A binder at this site on the DUF1259 domain-containing protein from Planococcaceae faced a mixed chemical problem: a helix displaying nonpolar side chains and an arginine, a loop bearing phenylalanines, and a polar strand, all side by side. The starting design was a 72-residue minibinder. All structures and binding effects described here were computed, and none was measured.

Target sequence: MKGLDKAMHTASLKTAAEKISFLLDAEIERTDGLWQIRKQRLVKNSENTFCMMNFSVEVGPFDENGIAVNKASVFLLPEELPHFTSALWRHPISFPTNFSQSQTVEQHLYCLHLESKEPPEDFVERLAGALQIILE

Starting binder sequence: SARENALQMLKHQIKYYAERGNTEKLDMLLAILKKFEEAKTEEEVEAAMDAFEEWLIEHADPESFAGPKYNN

Co-folded model of the target and the binder:
Amino acid sequence: MKGLDKAMHTASLKTAAEKISFLLDAEIERTDGLWQIRKQRLVKNSENTFCMMNFSVEVGPFDENGIAVNKASVFLLPEELPHFTSALWRHPISFPTNFSQSQTVEQHLYCLHLESKEPPEDFVERLAGALQIILE
Amino acid sequence: SARENALQMLKHQIKYYAERGNTEKLDMLLAILKKFEEAKTEEEVEAAMDAFEEWLIEHADPESFAGPKYNN
Repeated sequence: MKGLDKAMHTASLKTAAEKISFLLDAEIERTDGLWQIRKQRLVKNSENTFCMMNFSVEVGPFDENGIAVNKASVFLLPEELPHFTSALWRHPISFPTNFSQSQTVEQHLYCLHLESKEPPEDFVERLAGALQIILE
Repeated sequence: SARENALQMLKHQIKYYAERGNTEKLDMLLAILKKFEEAKTEEEVEAAMDAFEEWLIEHADPESFAGPKYNN
């Protein structure tokens, strides 16, 4: 029985990792029990040049119920902020009560910082939905 | 709920412009708050959320998006 429970938990985490990798179209790097994703997107800025803008996701640690600490950093153009933010709060998957949002400014870019404790599948599904609004 | 999340962001925006003395934007946001408060149907709530999203796109300062807290 205990061995079956552990096997089912491990299979559930593997399924979550595959879903997250699919949703973000990125490989998960595993370090010290944390899952880390880093990805770049190409955007045309107002000066008719292209720049690479990053986002990153860190998942972990997990509890025995599949709840993880989730963190994301998303670089956004100023005009993308209202669209991205609205997509987050309008998503069918509601924020958990511990969801938080803050930002820092780097040059002419805004880096939005998101954090929650929830199943990482939910965090990433909501995040991926908001990213799709700005990834054209 | 999406309505509750939208209201938290709306209250953050209201605080932001009140602290900065921007009465024009504050008045617009208070009108949107009234739409949320008077909404009785899901269609009216959706309309209020659409009005707020449109306001954010048209008027919000990029710096105003720092700090909305949904549980703090």

In the starting model, the binder's first and third helices met target W89 and R90, while its tail ran past target P82 and along Q103 and Q101 toward F95. Every residue named here with a number above 72 belongs to the target, and the rest belong to the binder.

Round 1 tried Q8→R in the first helix, where the glutamine had no lasting contact with the target. The substitution was predicted to be damaging, so the starting design remained the incumbent. The arginine hydrogen-bonded to the backbone of target F99, but binder Y70 came away from F95 and F99. The new bond may have been a poor exchange for that aromatic packing.

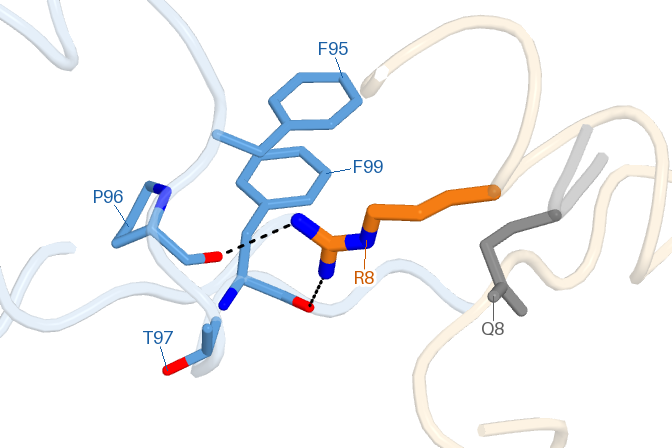
Q8→R near target F95, T97 and F99, with the old side chain gray, the new one orange and target residues blue. Dashes in these pictures mark polar contacts in a single prediction; the text goes by what most predictions agree on, which may be fewer bonds.

In round 2, P62→L replaced a loop proline that lay against target P78 and Y110 and bonded through its backbone to Q103. This was expected to help, and it was carried forward. Leucine kept those contacts and also reached L81 and P82, suggesting that a longer nonpolar side chain covered this patch better. Binder N5 also gained contacts with the target loop, so the benefit need not have been purely local.

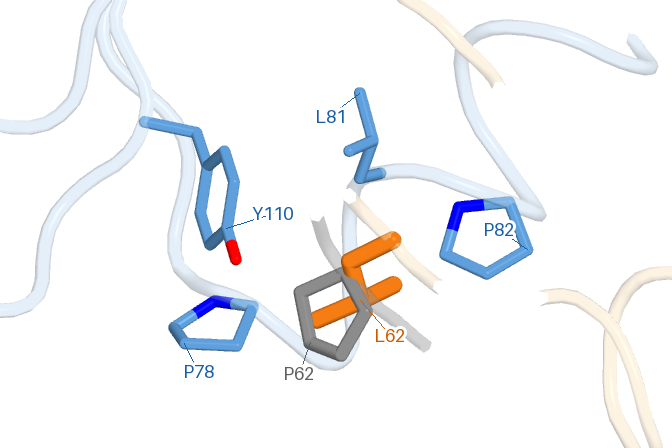
P62→L with target P78, L81, P82 and Y110.

Round 3 made M9→Y in the first helix, where methionine touched only target W89. The change was predicted to be advantageous and joined the incumbent. Tyrosine held on to W89, extended to F95, F99 and Q101, and hydrogen-bonded to Q101. A ring tipped with a hydroxyl probably suited an aromatic cluster bordered by a polar amide.

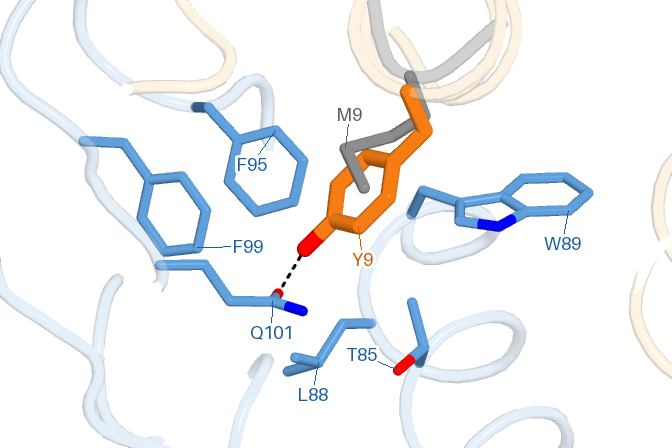
M9→Y with target W89, F95, F99 and Q101.

Round 4 combined N5→D + M49→E + P68→F. Binder N5 had rested on target W89, S94 and F95 and bonded to the nearby backbone. M49, in the third helix, had contacted W89 and R90, and P68, in the short strand, had grazed Q101. Together the substitutions were expected to help, and all three were kept.

D5 retained the packing and the bond to the F95 backbone. E49 stayed on W89 and formed a salt bridge with R90, while binder E46 lost its own. F68 covered F99 and Q101 and paired backbone to backbone with Q101, as binder Y70 now did with F99. Replacing proline frees a backbone NH, which plausibly aided strand pairing, but this round could not apportion the credit.

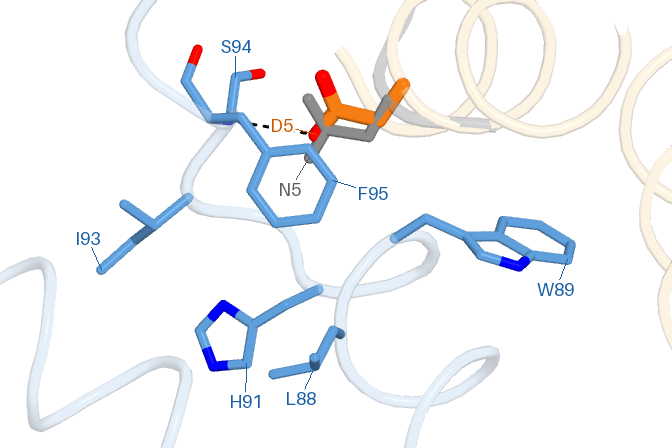
N5→D with target W89, H91, I93, S94 and F95.

Round 5 introduced A2→V + D5→E + F68→K, at residues that had respectively touched target R90, the surface from W89 to F95, and F99 and Q101. The set was predicted to be severely damaging and was dropped. V2 gained W89 while E5 lost it. K68 kept the backbone pairing without the ring's packing, and binder F65 and G67 lost their bonds to Q101. A loosened strand was one likely contributor.

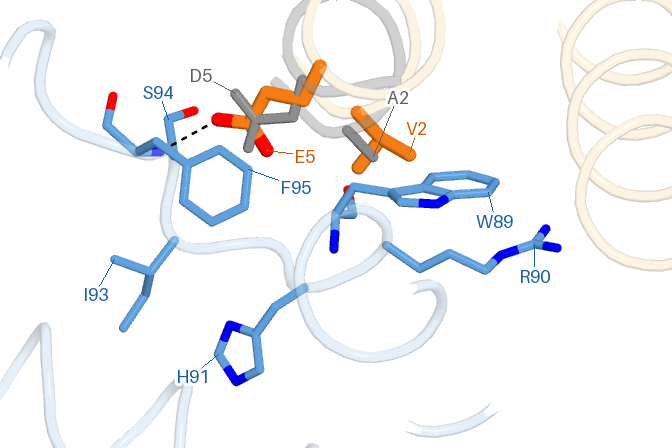
D5→E and A2→V with target W89, R90, S94 and F95.

In round 6, E63→K reversed the charge of a loop residue that only brushed target Q103 and Y110. It was predicted to be tolerated, with no gain, and the incumbent stood. Lysine merely skimmed Q103, so charge seemed to matter little at this fringe of the interface.

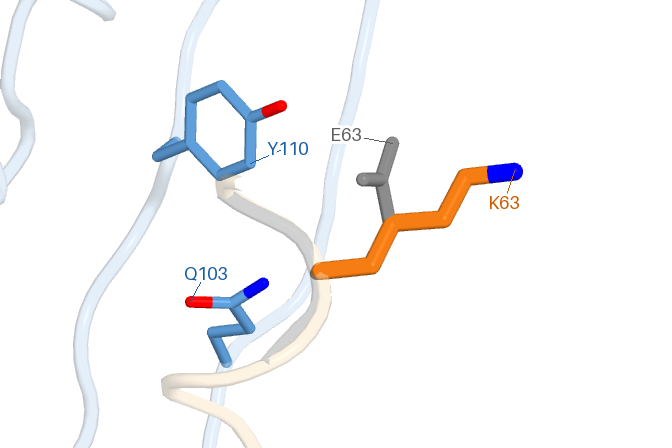
E63→K with target Q103 and Y110.

Round 7 tested Y9→N + F65→H + F68→R. Binder Y9 had lain against target T85, W89, F95 and Q101, loop residue F65 against L81, P82 and T85, and F68 against F99 and Q101. This combination was expected to hurt badly and was set aside. N9 scarcely reached W89, H65 kept its contacts and added a hydrogen bond to T85, and R68 bonded to Q101 but left F99. The new polar bonds apparently could not replace broad aromatic surfaces, though the individual costs were unresolved.

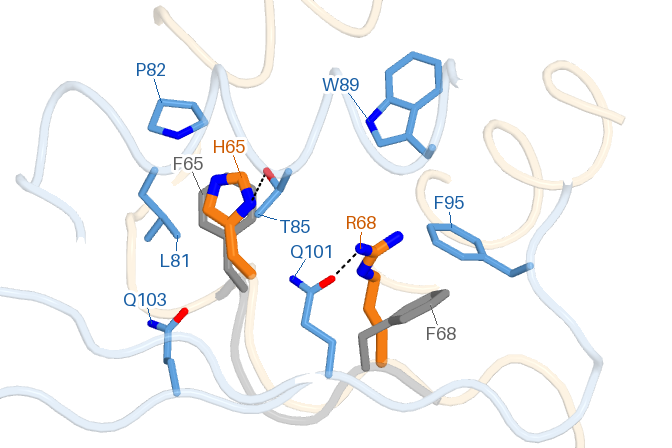
F65→H and F68→R with target L81, P82, T85 and Q101.

Round 8 applied L62→P to the leucine spanning target P78, L81, P82 and Y110. The reversion was predicted to be about neutral, and leucine stayed. Proline kept Y110 and the backbone bond to Q103, while binder I57 picked up P82 and E63 bonded to Y110. Those adjustments, or the substitutions adopted since round 2, may have made leucine dispensable.

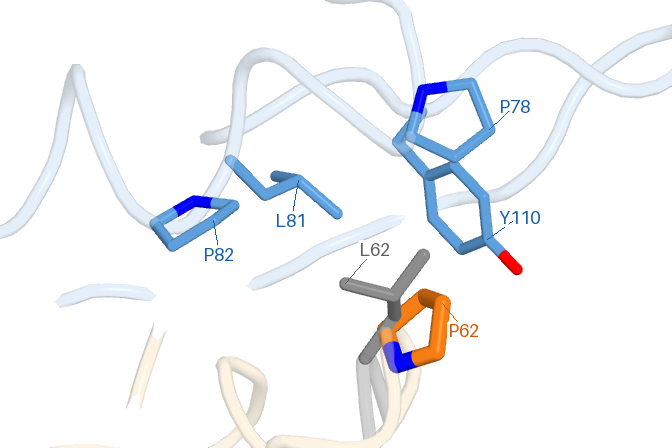
L62→P with target P78, L81, P82 and Y110.

Round 9 turned to E49→Q, where glutamate leaned on target W89 and paired with R90. Predicted binding was essentially unchanged, so E49 remained. Glutamine preserved the W89 contact without the salt bridge, which was perhaps redundant because binder D50 and E53 also engaged R90.

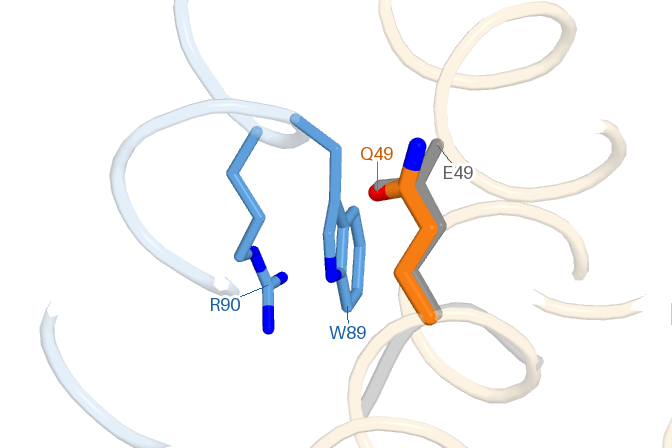
E49→Q with target W89 and R90.

One helical turn along, round 10 made E53→N at a residue that touched target S86 and W89 and formed a salt bridge with R90. This was predicted to be tolerated, without displacing the incumbent. Asparagine stayed against W89 and hydrogen-bonded to S86, while both positions 49 and 53 lost their bridges. The new bond may have compensated, or those ion pairs may have contributed little, as often happens near solvent.

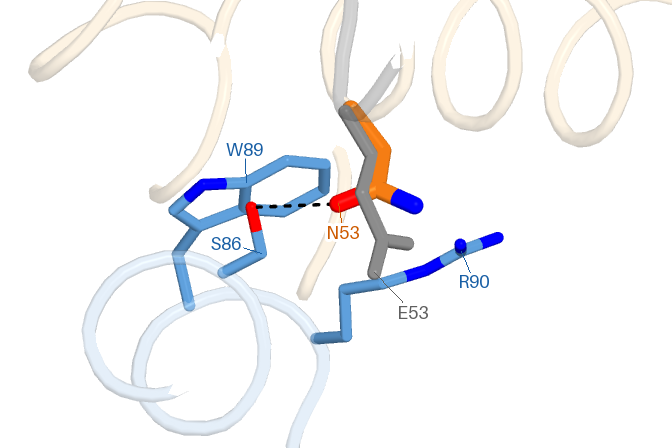
E53→N with target S86, W89 and R90.

Round 11 brought D5→Y + A66→L + F68→Y. Binder D5 had sat against target W89, S94 and F95, loop residue A66 against Q103, and F68 against F99 and Q101. The prediction was that these would hurt greatly, and they were discarded. The binder could not be placed reliably on the target, leaving no contacts to interpret. All three side chains grew, but crowding was only a guess.

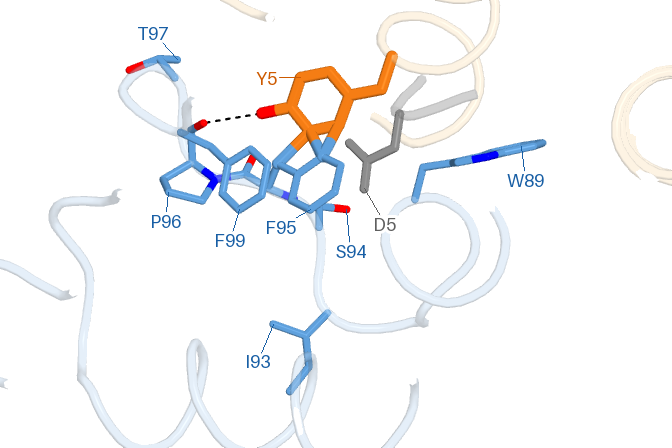
D5→Y with target W89, S94, F95 and F99.

In round 12, D5→N + E49→M + L62→P restored starting residues at positions facing target F95, R90 and P78, respectively. This was predicted to be damaging, and the incumbent held. N5 lacked the S94 contact and the F95 backbone bond, M49 exchanged its salt bridge for a backbone bond to R90, and P62 let go of the target helix. Since proline at 62 and a neutral glutamine at 49 had each been tolerated, suspicion fell on position 5, although methionine or the combination could also have been responsible.

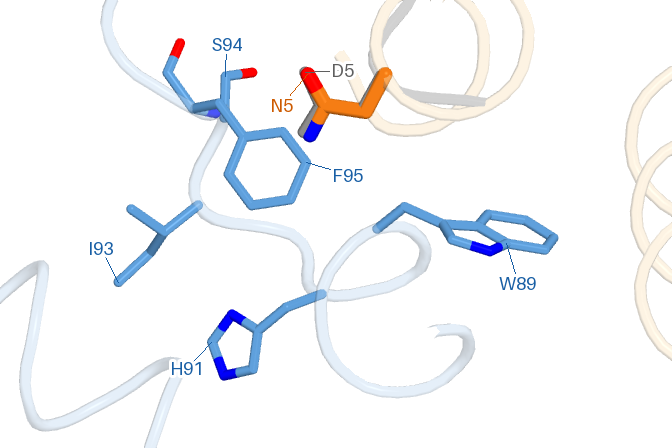
D5→N with target W89, I93, S94 and F95.

Round 13 tried R3→E + E49→L + A66→P. Binder R3, in the first helix, had no persistent target partner, whereas E49 met W89 and R90 and A66 met Q103. Expected to hurt substantially, the set was not kept. E3 stayed out of contact, L49 and P66 made only glancing contacts, and binder F65 lost its backbone bond to Q101. Proline might have distorted the approach to the strand, but its effect was not isolated.

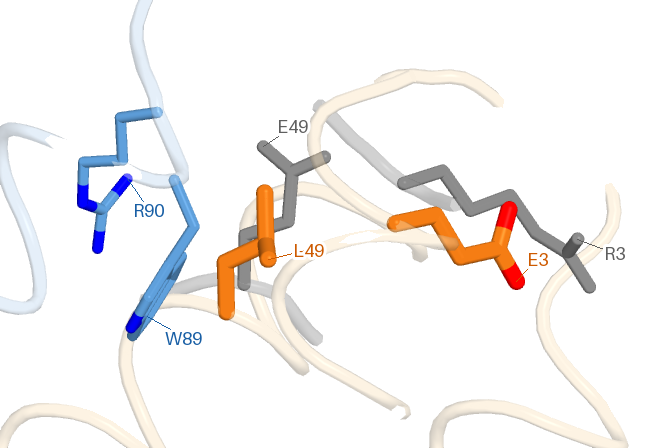
E49→L and R3→E with target W89 and R90.

Round 14 made F68→S alone, at the residue that covered target F99 and Q101 and paired with the Q101 backbone. Serine was predicted to be damaging, so phenylalanine stayed. S68 hardly reached S100 and Q101, and binder Y70 lost both its T97 contact and its backbone bond to F99. Because serine also has a backbone NH, the ring itself probably helped seat this segment.

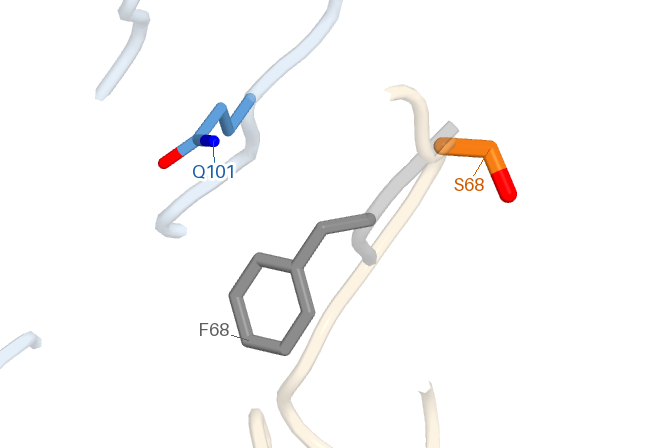
F68→S beside target Q101, with the old binder laid onto the new pose.

In round 15, E63→P altered the loop glutamate that lightly touched target Q103 and Y110. It was expected to hurt and was not adopted. Proline still grazed Q103, and the contacts did not explain the result. Given that lysine had been tolerated here, backbone restriction seemed likelier than loss of the negative charge.

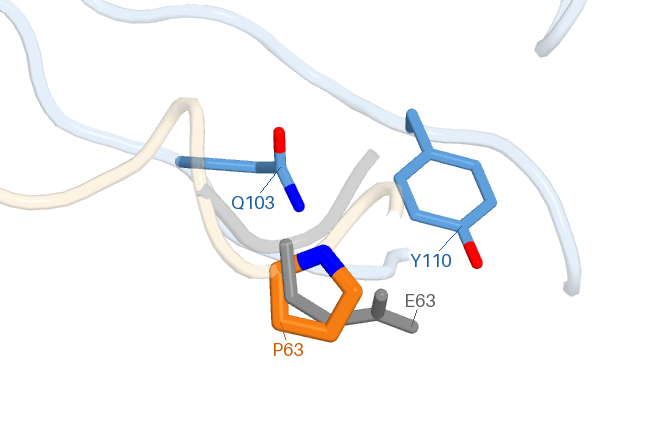
E63→P with target Q103 and Y110.

Round 16 examined F65→T, where the ring lay across target L81, P82 and T85 and the backbone bonded to Q101. With the change predicted to be damaging, the incumbent was retained. Threonine bonded to Q103 but gave up all those contacts, and binder L62 slipped off P82. A small polar side chain presumably left too much of the helix uncovered.

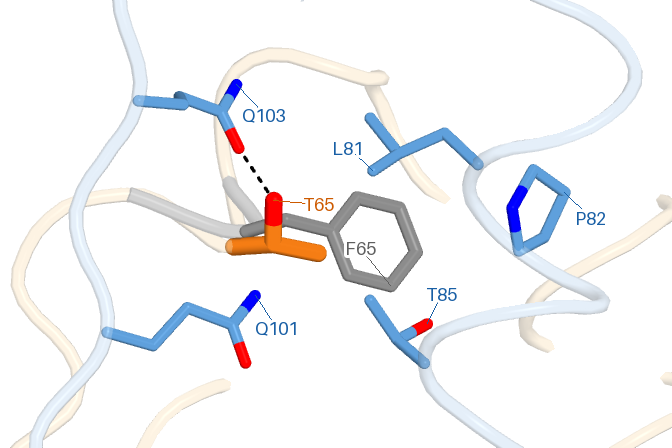
F65→T with target L81, P82, T85, Q101 and Q103.

The best design overall was the one from round 4, carrying N5→D + M9→Y + M49→E + P62→L + P68→F. It was predicted to bind far better than the start, with a confidently modelled interface.

Final binder sequence: SAREDALQYLKHQIKYYAERGNTEKLDMLLAILKKFEEAKTEEEVEAAEDAFEEWLIEHADLESFAGFKYNN

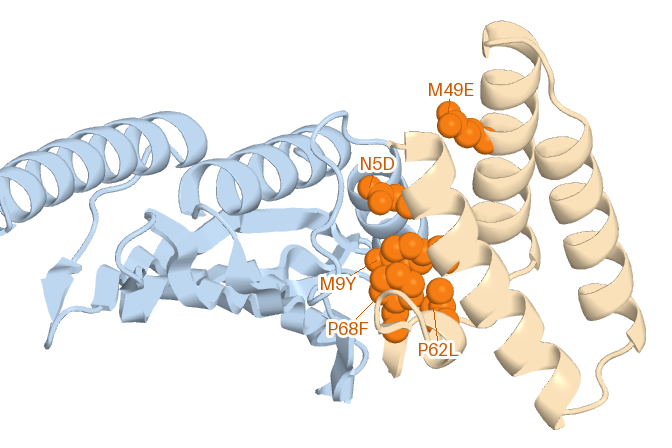
The whole final complex, with the target pale blue, the binder pale orange and side chains that differ from the start as orange spheres.

For this target, the predictions favored aromatic packing supported by backbone pairing. That meant tyrosine at binder position 9 against target W89, F95 and Q101, phenylalanine at 65 across L81, P82 and T85, and phenylalanine at 68 over F99 and Q101, with the tail's backbone bonded to those last two residues. Aspartate at 5 suited the target loop, though it was only tested in combinations, and leucine at 62 helped early but was later replaceable. Acids at 49 and 53 complemented target R90, yet either could become a neutral amide, and position 63 accepted either charge. The predictions argued against small or charged replacements for the key rings, arginine at 8, proline at 63 and, less certainly, proline at 66 or extra bulk at 5 and 66.